# Fitting an antibody Fv to the MntA antitoxin

A lysine in a loop between a helix and a strand gave this site its most distinctive feature: a charged tip on a long, greasy stem. It belonged to the target, a Clostridia MntA family adenylyltransferase antitoxin from a type VII toxin-antitoxin system.

Target sequence: YMMNNTEIIKVIHDIFTRDDIDACYIFGSFLTSRFTEQSDIDIAIVGNIELEDRLYIEGILEEKLNRSIDLVNIEELPKNIQLQIVSRNKKIIFKENENTDRYLYELDTWYKEDYPFWLKLQREMGYEVQ

Starting Fv: VH: QVQLVQSGAEVKKPGASVKVSCKASGYFFLINNIHWVRQAPGQGLEWMGYIYPFDGETKYNEKFKGKATMTSDTSASTAYMELSSLRSDDTAVYYCARLPESYSGDKSYWGQGTTVTVSS VL: DIVMTQSPSTLSASVGDRVTITCKASQSISDQLAWYQQKPGKAPKLLISDAKTLASGVPSRFSGSGSGTEFTLTISSLQPDDFATYFCQQKYSDTRTFGQGTKLEIK

The two are predicted to dock like this:
């Protein structure tokens, strides 16, 4: 018996329904044709959890879902990666509050003011971008 | 703080077209769907479709395919909905809205509505 | 298409009454249902999301229940301000479908 995507979403939603987590995104291959029983589940959160708590939550999820889990604080990632996560993936949890408003405002500001410059630099270095 | 401000009322003749604008402020426009909802006089709410400003992807209610065209201008934080080949039964109030997403979101935001009147 | 059917179409009740409005989906939509209130000349206002979650600022006399195909909106003690039309809306699929509406008349 294979757990379907709705069941996977429910397990993740229930684990991350907590006061110190303001948003939760599943990203990577999930909900794409590349997602298999061997695929990792990549999870990004808005919030600040300690490494020990992160590893504990990963362990619980790995046991419940029978697959590898990669849990990251989204703000620890480069801004361009943060943009890809919030723009291309399902919100599993999203609380419209002061914390998420601030986070998305800062990301919006970066997109409007810095992303064009960042993009120009990537192209001048010969990297393929978005 | 979140606001959706729509263009003003329009009076059109049959066969004309109309383009309604919806200017957004107070949130990250790029990553949030803008939905369009129609309400004919004395009638219920009809979902017309949405646009996702990030990539311009649209989803239309089948009833409005070929009739409505949804676009956005990210630099202006503005969504547009154009109705073509207007008929008298297109007379309605047209709303733009941010609606609650699946499995998340406990808020909605609506424009004030744009009345489109089609008369000969 | 997921069809949403509300009942009743019109409901008359007195201040203080307990009122129930029903919404039925043509297929299971899990708990992905929202309820809206609309007063004449105004845009709709979200009351309940995810079948049971009360939206911010909505009085506690409003409550929702149900999952799968049958859902209810309950007003525990009707106030004069509750005169309005109520709509359910599925948010299970990429599309959205509204019920046809229930007009609540207070007398």
């Amino acid at each position: 018996y294979m757990m379907n995507n709705t069941e996977i979403i429910k397990v993740i939603h229930d684990i991350f329904t907590r006061d110190d987590i303001d948003a939760c995104y599943i990203f990577g291959s999930f909900l794409t044709s590349r997602f298999t029983e061997q695929s990792d589940i990549d999870i990004a959160i808005v919030g600040n959890i300690e490494l020990e708590d992160r590893l504990y939550i990963e362990g619980i999820l790995e046991e419940k879902l029978n697959r590898s889990i990669d849990l990251v604080n989204i703000e620890e990632l480069p801004k361009n990666i943060q943009l890809q996560i919030v723009s291309r993936n399902k919100k599993i949890i999203f609380k419209e509050n002061e914390n998420t408003d601030r986070y998305l405002y800062e990301l919006d500001t970066w997109y409007k003011e810095d992303y064009p410059f960042w993009l120009k630099l990537q192209r001048e270095m010969g990297y393929e971008v978005q | 703080q979140v606001q959706l401000v729509q263009s003003g009322a329009e009076v059109k003749k049959p066969g004309a077209s109309v383009k309604v604008s919806c200017k957004a402020s107070g949130y990250f426009f790029l990553i949030n769907n803008i939905h369009w909802v129609r309400q004919a006089p004395g009638q219920g709410l009809e979902w017309m479709g949405y646009i996702y400003p990030f990539d311009g992807e649209t989803k239309y209610n089948e009833k409005f395919k070929g009739k409505a065209t949804m676009t956005s201008d990210t630099s202006a934080s503005t969504a547009y909905m154009e109705l073509s080949s207007l008929r008298s039964d297109d007379t309605a109030v047209y709303y733009c809205a941010r609606l609650p997403e699946s499995y998340s979101g406990d808020k909605s935001y609506w424009g004030q509505g744009t009345t489109v009147t089609v008369s000969s | 298409d997921i069809v949403m059917t509300q009942s009743p179409s019109t409901l008359s009740a007195s201040v203080g009454d307990r009122v129930t409005i029903t919404c039925k989906a043509s297929q299971s939509i899990s708990d992905q249902l929202a309820w809206y209130q609309q007063k004449p000349g105004k845009a709709p206002k979200l009351l309940i999301s995810d079948a049971k979650t009360l939206a911010s600022g909505v009085p506690s006399r409003f409550s929702g229940s149900g999952s799968g195909t049958e859902f209810t909106l309950t007003i525990s003690s009707l106030q004069p301000d509750d005169f309005a039309t109520y709509f359910c809306q599925q948010k299970y699929s990429d599309t959205r479908t509204f019920g046809q509406g229930t007009k609540l008349e207070i007398k």

All structures and outcomes here were computed by a structure prediction model, not measured, and real binding may differ. The prefixes H: and L: mark the antibody's heavy and light chains, and target residues have no prefix. Numbering is sequential along each chain. Each round was compared with the parent sequence, the best design up to that point.

## Round 1

H:L30N + H:Y103W was predicted to be tolerated, without displacing the parent sequence. H:Asn30 barely reached Tyr111, against which the leucine had rested, while H:Trp103 settled against Ile9, where the tyrosine had only grazed the target. A small loss and a small gain may have cancelled.

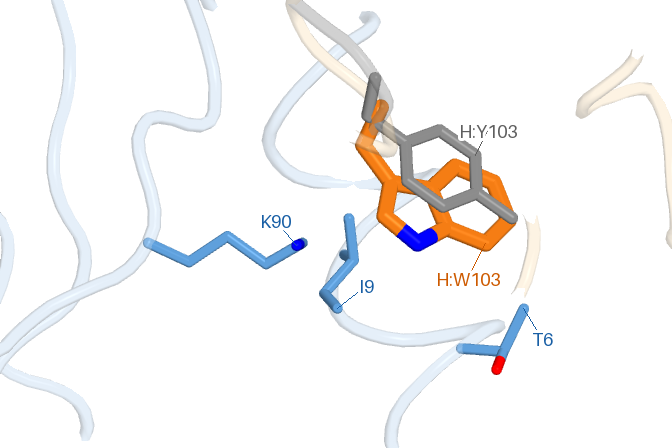
H:Y103W near Thr6, Ile9 and Lys90, with the old side chain gray, the new one orange and target residues blue. Dashes in these pictures mark polar contacts in a single prediction; the text follows the consensus of the predictions, so the two can differ.

## Round 2

H:I31K + H:Y52L came out far behind in the prediction and was dropped. H:Ile31 had lain against Val86, Ser87 and Leu104, and H:Tyr52 had hydrogen-bonded to the Ser87 backbone. The variant could not be placed reliably. A charge on a largely nonpolar patch was a plausible cause, as was the loss of the tyrosine.

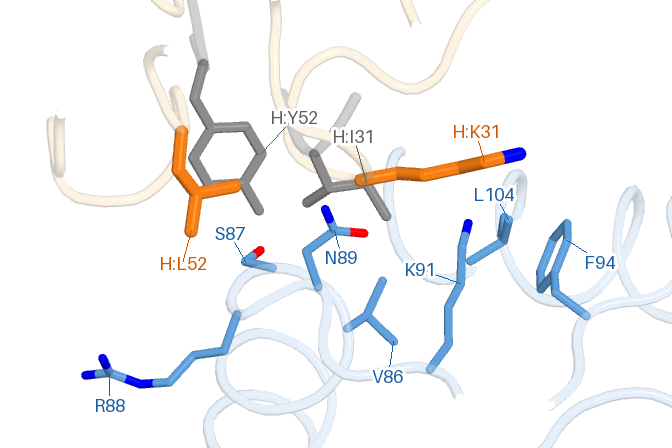
H:I31K + H:Y52L with Val86, Ser87 and Leu104.

## Round 3

H:N32Q + H:R98E was much less likely to bind, by the model, and was discarded. H:Asn32 had only brushed Lys91, but H:Arg98 had formed a salt bridge with Glu96. No dependable arrangement emerged, perhaps because reversing the charge set one carboxylate against another.

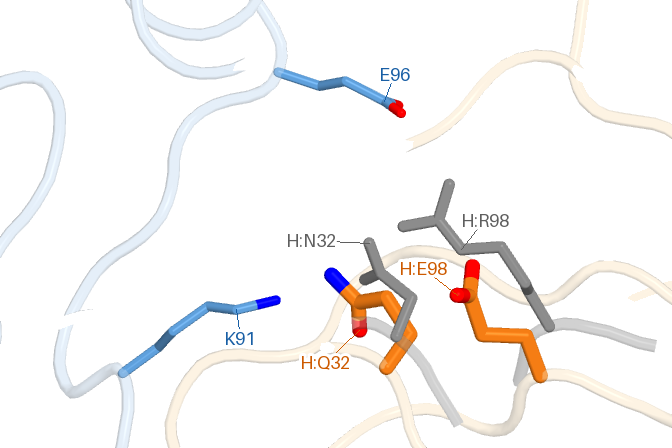
H:N32Q + H:R98E with Lys91 and Glu96.

## Round 4

H:N32F was expected to enhance affinity greatly, and the variant became the parent sequence. Where the small amide in CDR-H1 had hardly reached the target, the phenyl ring packed against Lys91, Phe94 and Leu104. Lys91 also gained a hydrogen bond with the H:Ile31 backbone and packing from H:Glu101. This swap came alone, so it earned the credit; the ring probably filled a vacant hydrophobic space beside the lysine's stem.

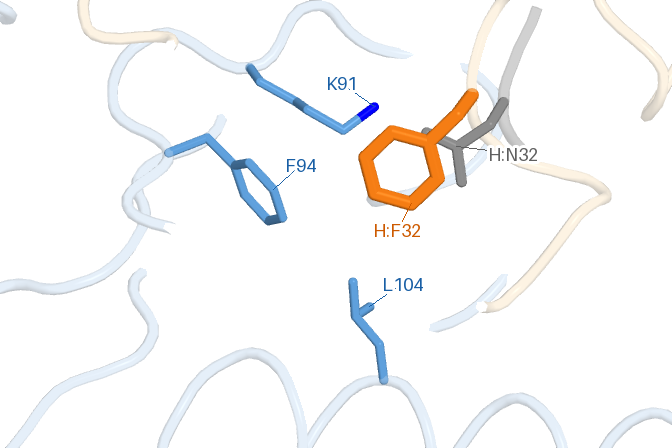
H:N32F with Lys91, Phe94 and Leu104.

## Round 5

H:F54M + H:S104R came out level in the prediction and was not kept. Methionine lay against Ser87, as phenylalanine had. H:Arg104 traded the serine's hydrogen bond to His13 for bonds to the backbone of Phe16, Arg18 and Ile21. These may only have repaid the cost of desolvating and ordering a long side chain.

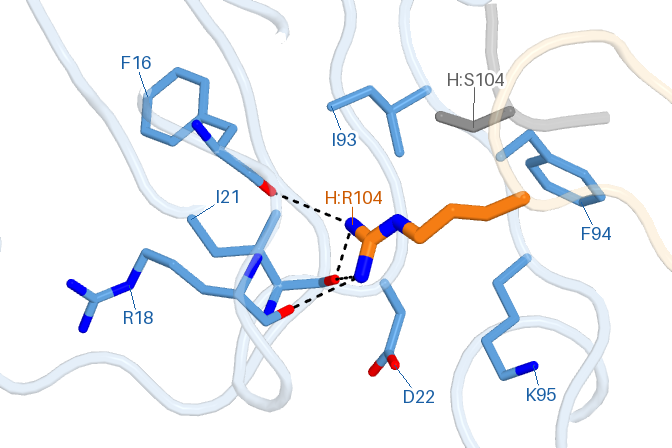
H:S104R with Phe16, Arg18, Ile21, Ile93 and Lys95.

## Round 6

H:I31N + H:D106N was predicted to be severely damaging and was rejected. H:Asn31 made new hydrogen bonds to Lys91 and the Val86 backbone but gave up packing against Ser87 and Leu104, and H:Phe28 lost Tyr111. H:Asp106 had scarcely touched the target. Polar bonds seemed a poor substitute for nonpolar contact at H:31, although the lost charge at H:106 may have contributed.

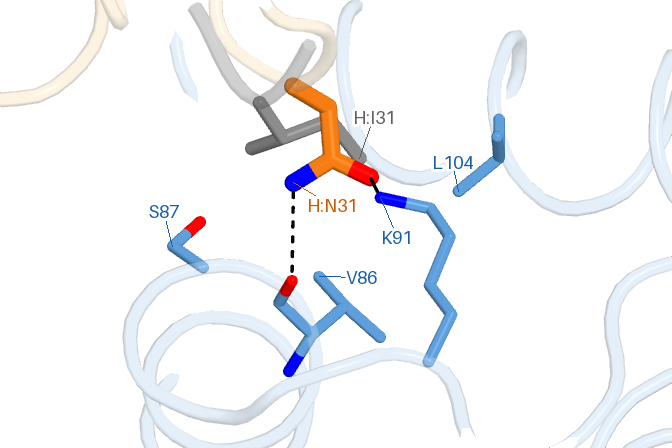
H:I31N with Val86, Ser87, Lys91 and Leu104.

## Round 7

With H:E101W + L:Y92M, predicted affinity was about unchanged, and the parent sequence stood. H:Trp101 kept the contact with Lys91 and added Phe94, while L:Met92 lost the tyrosine's faint touch on Thr6. New contacts with Asn89 and Leu83 appeared elsewhere, yet the added contacts brought no clear benefit.

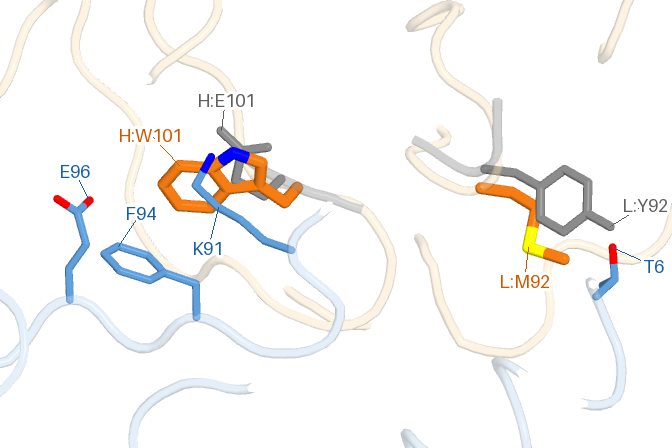
H:E101W + L:Y92M with Thr6, Lys91 and Phe94.

## Round 8

H:Y52N was expected to reduce affinity and was set aside. In CDR-H2, asparagine preserved the hydrogen bond to the Ser87 backbone but not the packing against that residue, and H:Phe32 lost contact with Leu104. The tyrosine's ring therefore appeared to matter, beyond its hydroxyl.

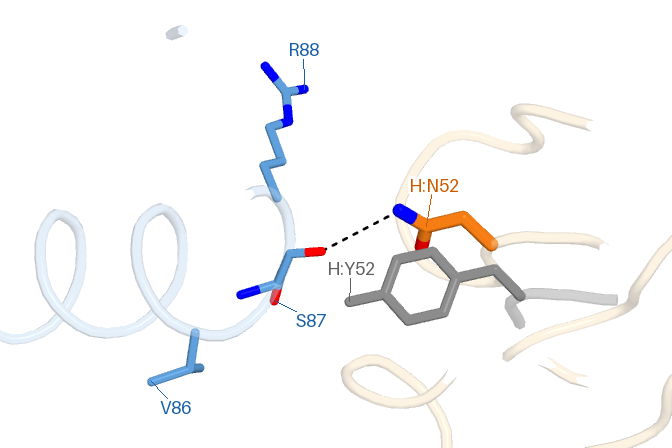
H:Y52N with Val86, Ser87 and Arg88.

## Round 9

H:F28R + H:R98K fell far behind in the prediction and went no further. H:Phe28 had nestled among the helical residues Leu83, Leu107, Asp108 and Tyr111, and H:Arg98 had paired with Glu96. The model found no convincing placement for the variant. Since lysine retained the charge at H:98, suspicion fell mainly on the arginine replacing a well-packed ring.

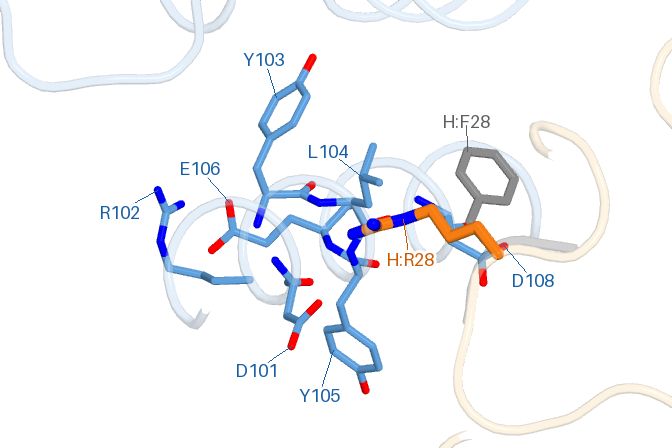
H:F28R, laid onto the parent sequence's pose, with Leu104, Tyr105 and Asp108.

## Round 10

H:Y27F + L:D94L made the Fv less likely to bind, by the model, and was not adopted. Either ring at H:27 only skimmed Asp108. L:Asp94 in CDR-L3, however, had formed a salt bridge with Lys90 that leucine could not replace, making it the likelier source of the loss.

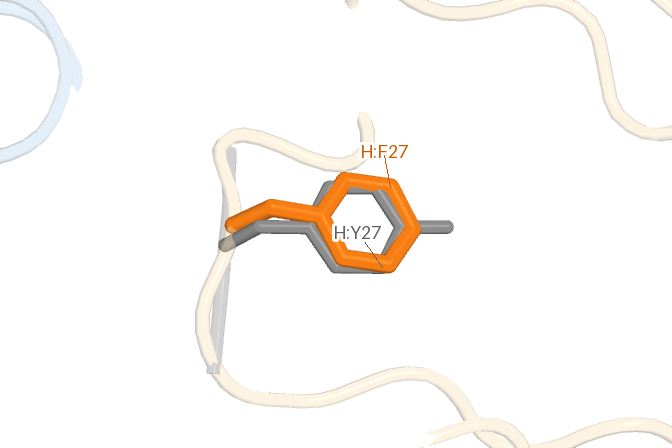
H:Y27F, with no target residue close enough to be drawn.

## Round 11

H:F32Y + H:F54V was predicted to be highly damaging, so the parent sequence remained. H:Tyr32 still lay against Lys91 but no longer against Phe94 or Leu104, whereas H:Val54 kept the Ser87 contact. The added hydroxyl may have fitted poorly in the nonpolar space, though the smaller valine could not be cleared of blame.

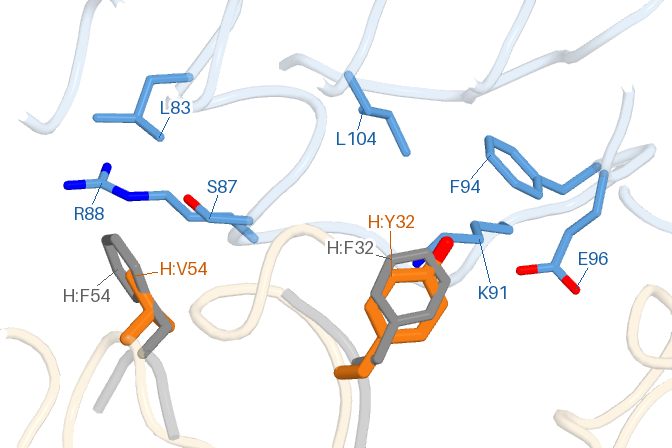
H:F32Y + H:F54V with Ser87, Lys91, Phe94 and Leu104.

## Round 12

H:F28N was expected to reduce affinity sharply and was discarded. Without the ring that had met Leu83, Leu107, Asp108 and Tyr111, the Fv could not be positioned with confidence. This lone swap implicated H:Phe28 directly and suggested that the helices needed a large nonpolar partner.

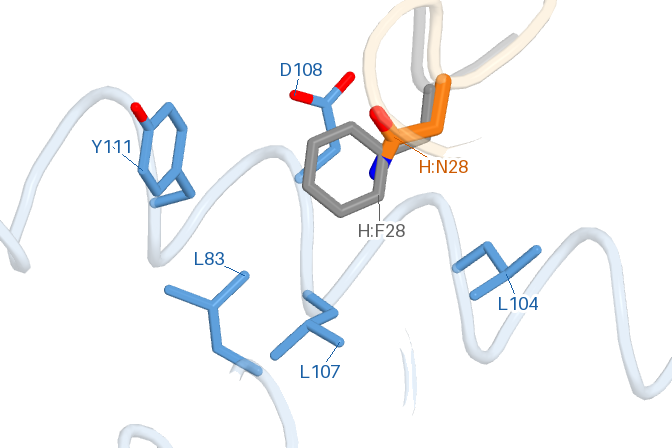
H:F28N, laid onto the parent sequence's pose, with Leu83, Leu107, Asp108 and Tyr111.

## Round 13

H:I31V + H:N33Y came out ahead in the prediction, and both swaps were carried forward. Valine lost Leu104 but kept Val86, Ser87 and the backbone hydrogen bond to Lys91. Neither residue at H:33 made lasting contact with the target. In CDR-H3, the H:Tyr103 backbone gained a bond to His13, and H:Ser104 met Phe94. Contacts at the swapped positions did not explain the gain, which may have been indirect.

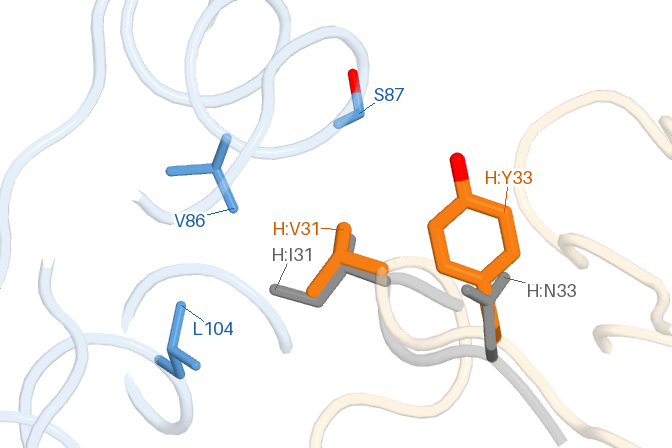
H:I31V + H:N33Y with Val86, Ser87 and Leu104.

## Round 14

H:Y109K was far less likely to bind, by the model, and was rejected. H:Tyr109 had both rested against Glu96 and hydrogen-bonded to it, whereas lysine formed no stable contact. A complementary charge on a flexible chain apparently could not replace a well-placed ring and hydroxyl.

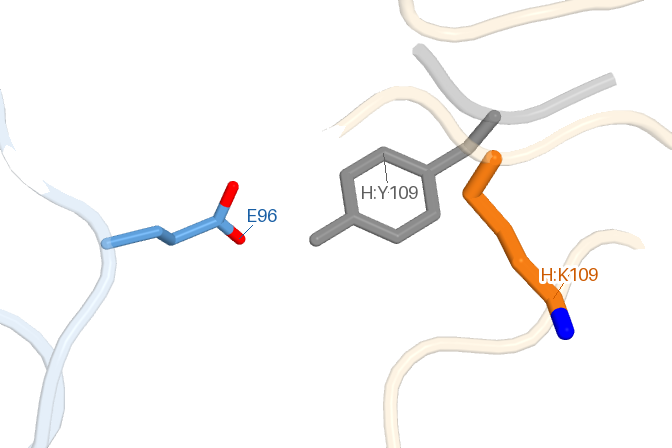
H:Y109K with Glu96.

## Round 15

H:F28H + H:V31I was predicted to be very damaging and was dropped. H:His28 hydrogen-bonded to the backbone of Asp101 and Tyr105, abandoning Leu83, Leu107, Asp108 and Tyr111. H:Ile31 reached Leu104 but lost Val86 and Ser87, and contacts with Glu96 thinned. Because isoleucine had served in earlier parent sequences, the more polar ring was the likelier culprit.

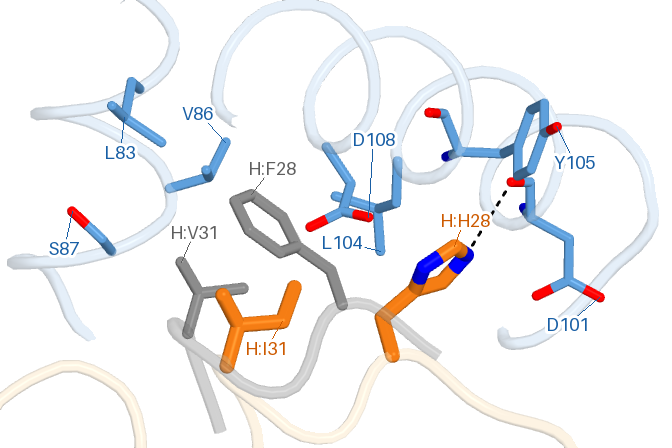
H:F28H + H:V31I with Leu83, Val86, Asp101, Leu104 and Tyr105.

## Round 16

H:Y103N + H:D106E was predicted to be advantageous and gave the new parent sequence. H:Asn103 packed against His13 instead of Ile9 and kept its backbone hydrogen bond. The longer H:Glu106 reached Glu96, while H:Lys107 lost contacts there. H:Ser102 newly touched Lys91 and Ile93 and bonded to the Phe94 backbone. As neighboring glutamates should not attract, better seating of CDR-H3 seemed the explanation, though neither swap was tested alone.

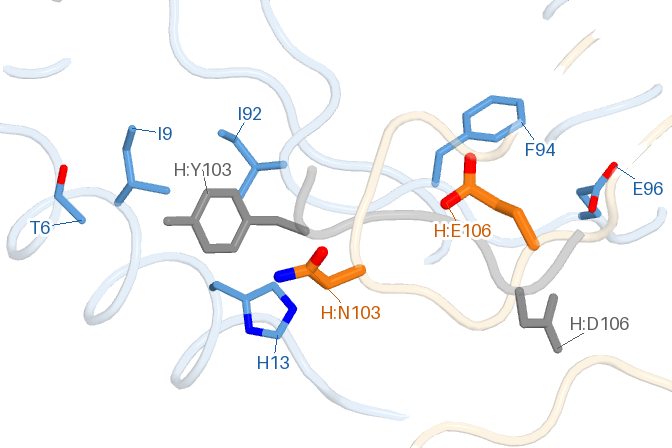
H:Y103N + H:D106E with Ile9, His13, Phe94 and Glu96.

## Round 17

H:E101R + H:S102I came out behind in the prediction and was not kept. H:Arg101 hydrogen-bonded to Asn89 but put a positive charge beside Lys91, where glutamate had made a salt bridge. H:Ile102 lost the serine's contacts, and H:Val31 and H:Phe32 let go of Lys91. Repulsion and the loss of the small hydroxyl side chain could both have contributed.

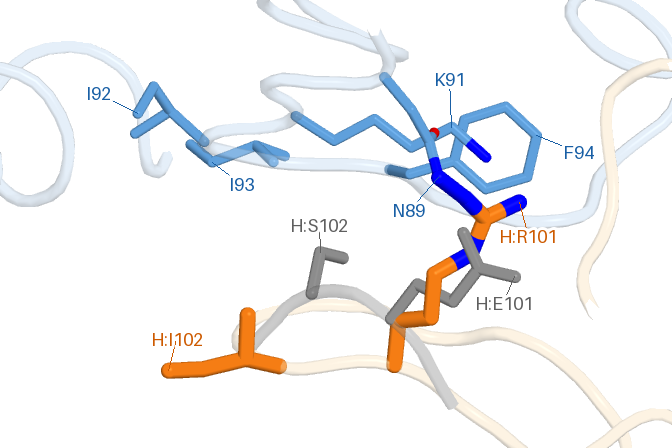
H:E101R + H:S102I with Asn89, Lys91, Ile93 and Phe94.

## What the target wanted

The best design came from round 16. It carried H:I31V + H:N32F + H:N33Y + H:Y103N + H:D106E and finished far ahead of the start in the prediction, with a confidently modelled interface.

Final Fv: VH: QVQLVQSGAEVKKPGASVKVSCKASGYFFLVFYIHWVRQAPGQGLEWMGYIYPFDGETKYNEKFKGKATMTSDTSASTAYMELSSLRSDDTAVYYCARLPESNSGEKSYWGQGTTVTVSS VL: DIVMTQSPSTLSASVGDRVTITCKASQSISDQLAWYQQKPGKAPKLLISDAKTLASGVPSRFSGSGSGTEFTLTISSLQPDDFATYFCQQKYSDTRTFGQGTKLEIK

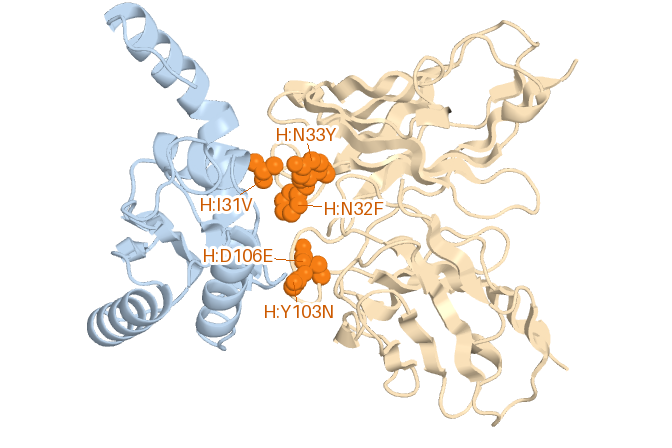
The final complex, with the target pale blue, the binder pale orange and side chains that differ from the start as orange spheres.

The predictions favored a nonpolar CDR-H1: phenylalanine at H:28 against the helices, phenylalanine at H:32 against Lys91, Phe94 and Leu104, and valine or isoleucine at H:31. Tyrosines at H:52 and H:109 combined packing with hydrogen bonding, at Ser87 and Glu96 respectively. On the weaker evidence of paired swaps, the model also favored H:Arg98 opposite Glu96, an acid at L:94, and small polar residues at H:102 and H:103. Position H:101 accepted glutamate or tryptophan.

The predictions disfavored polar or charged residues at H:28 and H:31, asparagine at H:52, lysine at H:109 and, less certainly, a hydroxyl on the H:32 ring or reversed charges at H:98 and H:101. New hydrogen bonds did not rescue designs that had given up nonpolar packing in CDR-H1.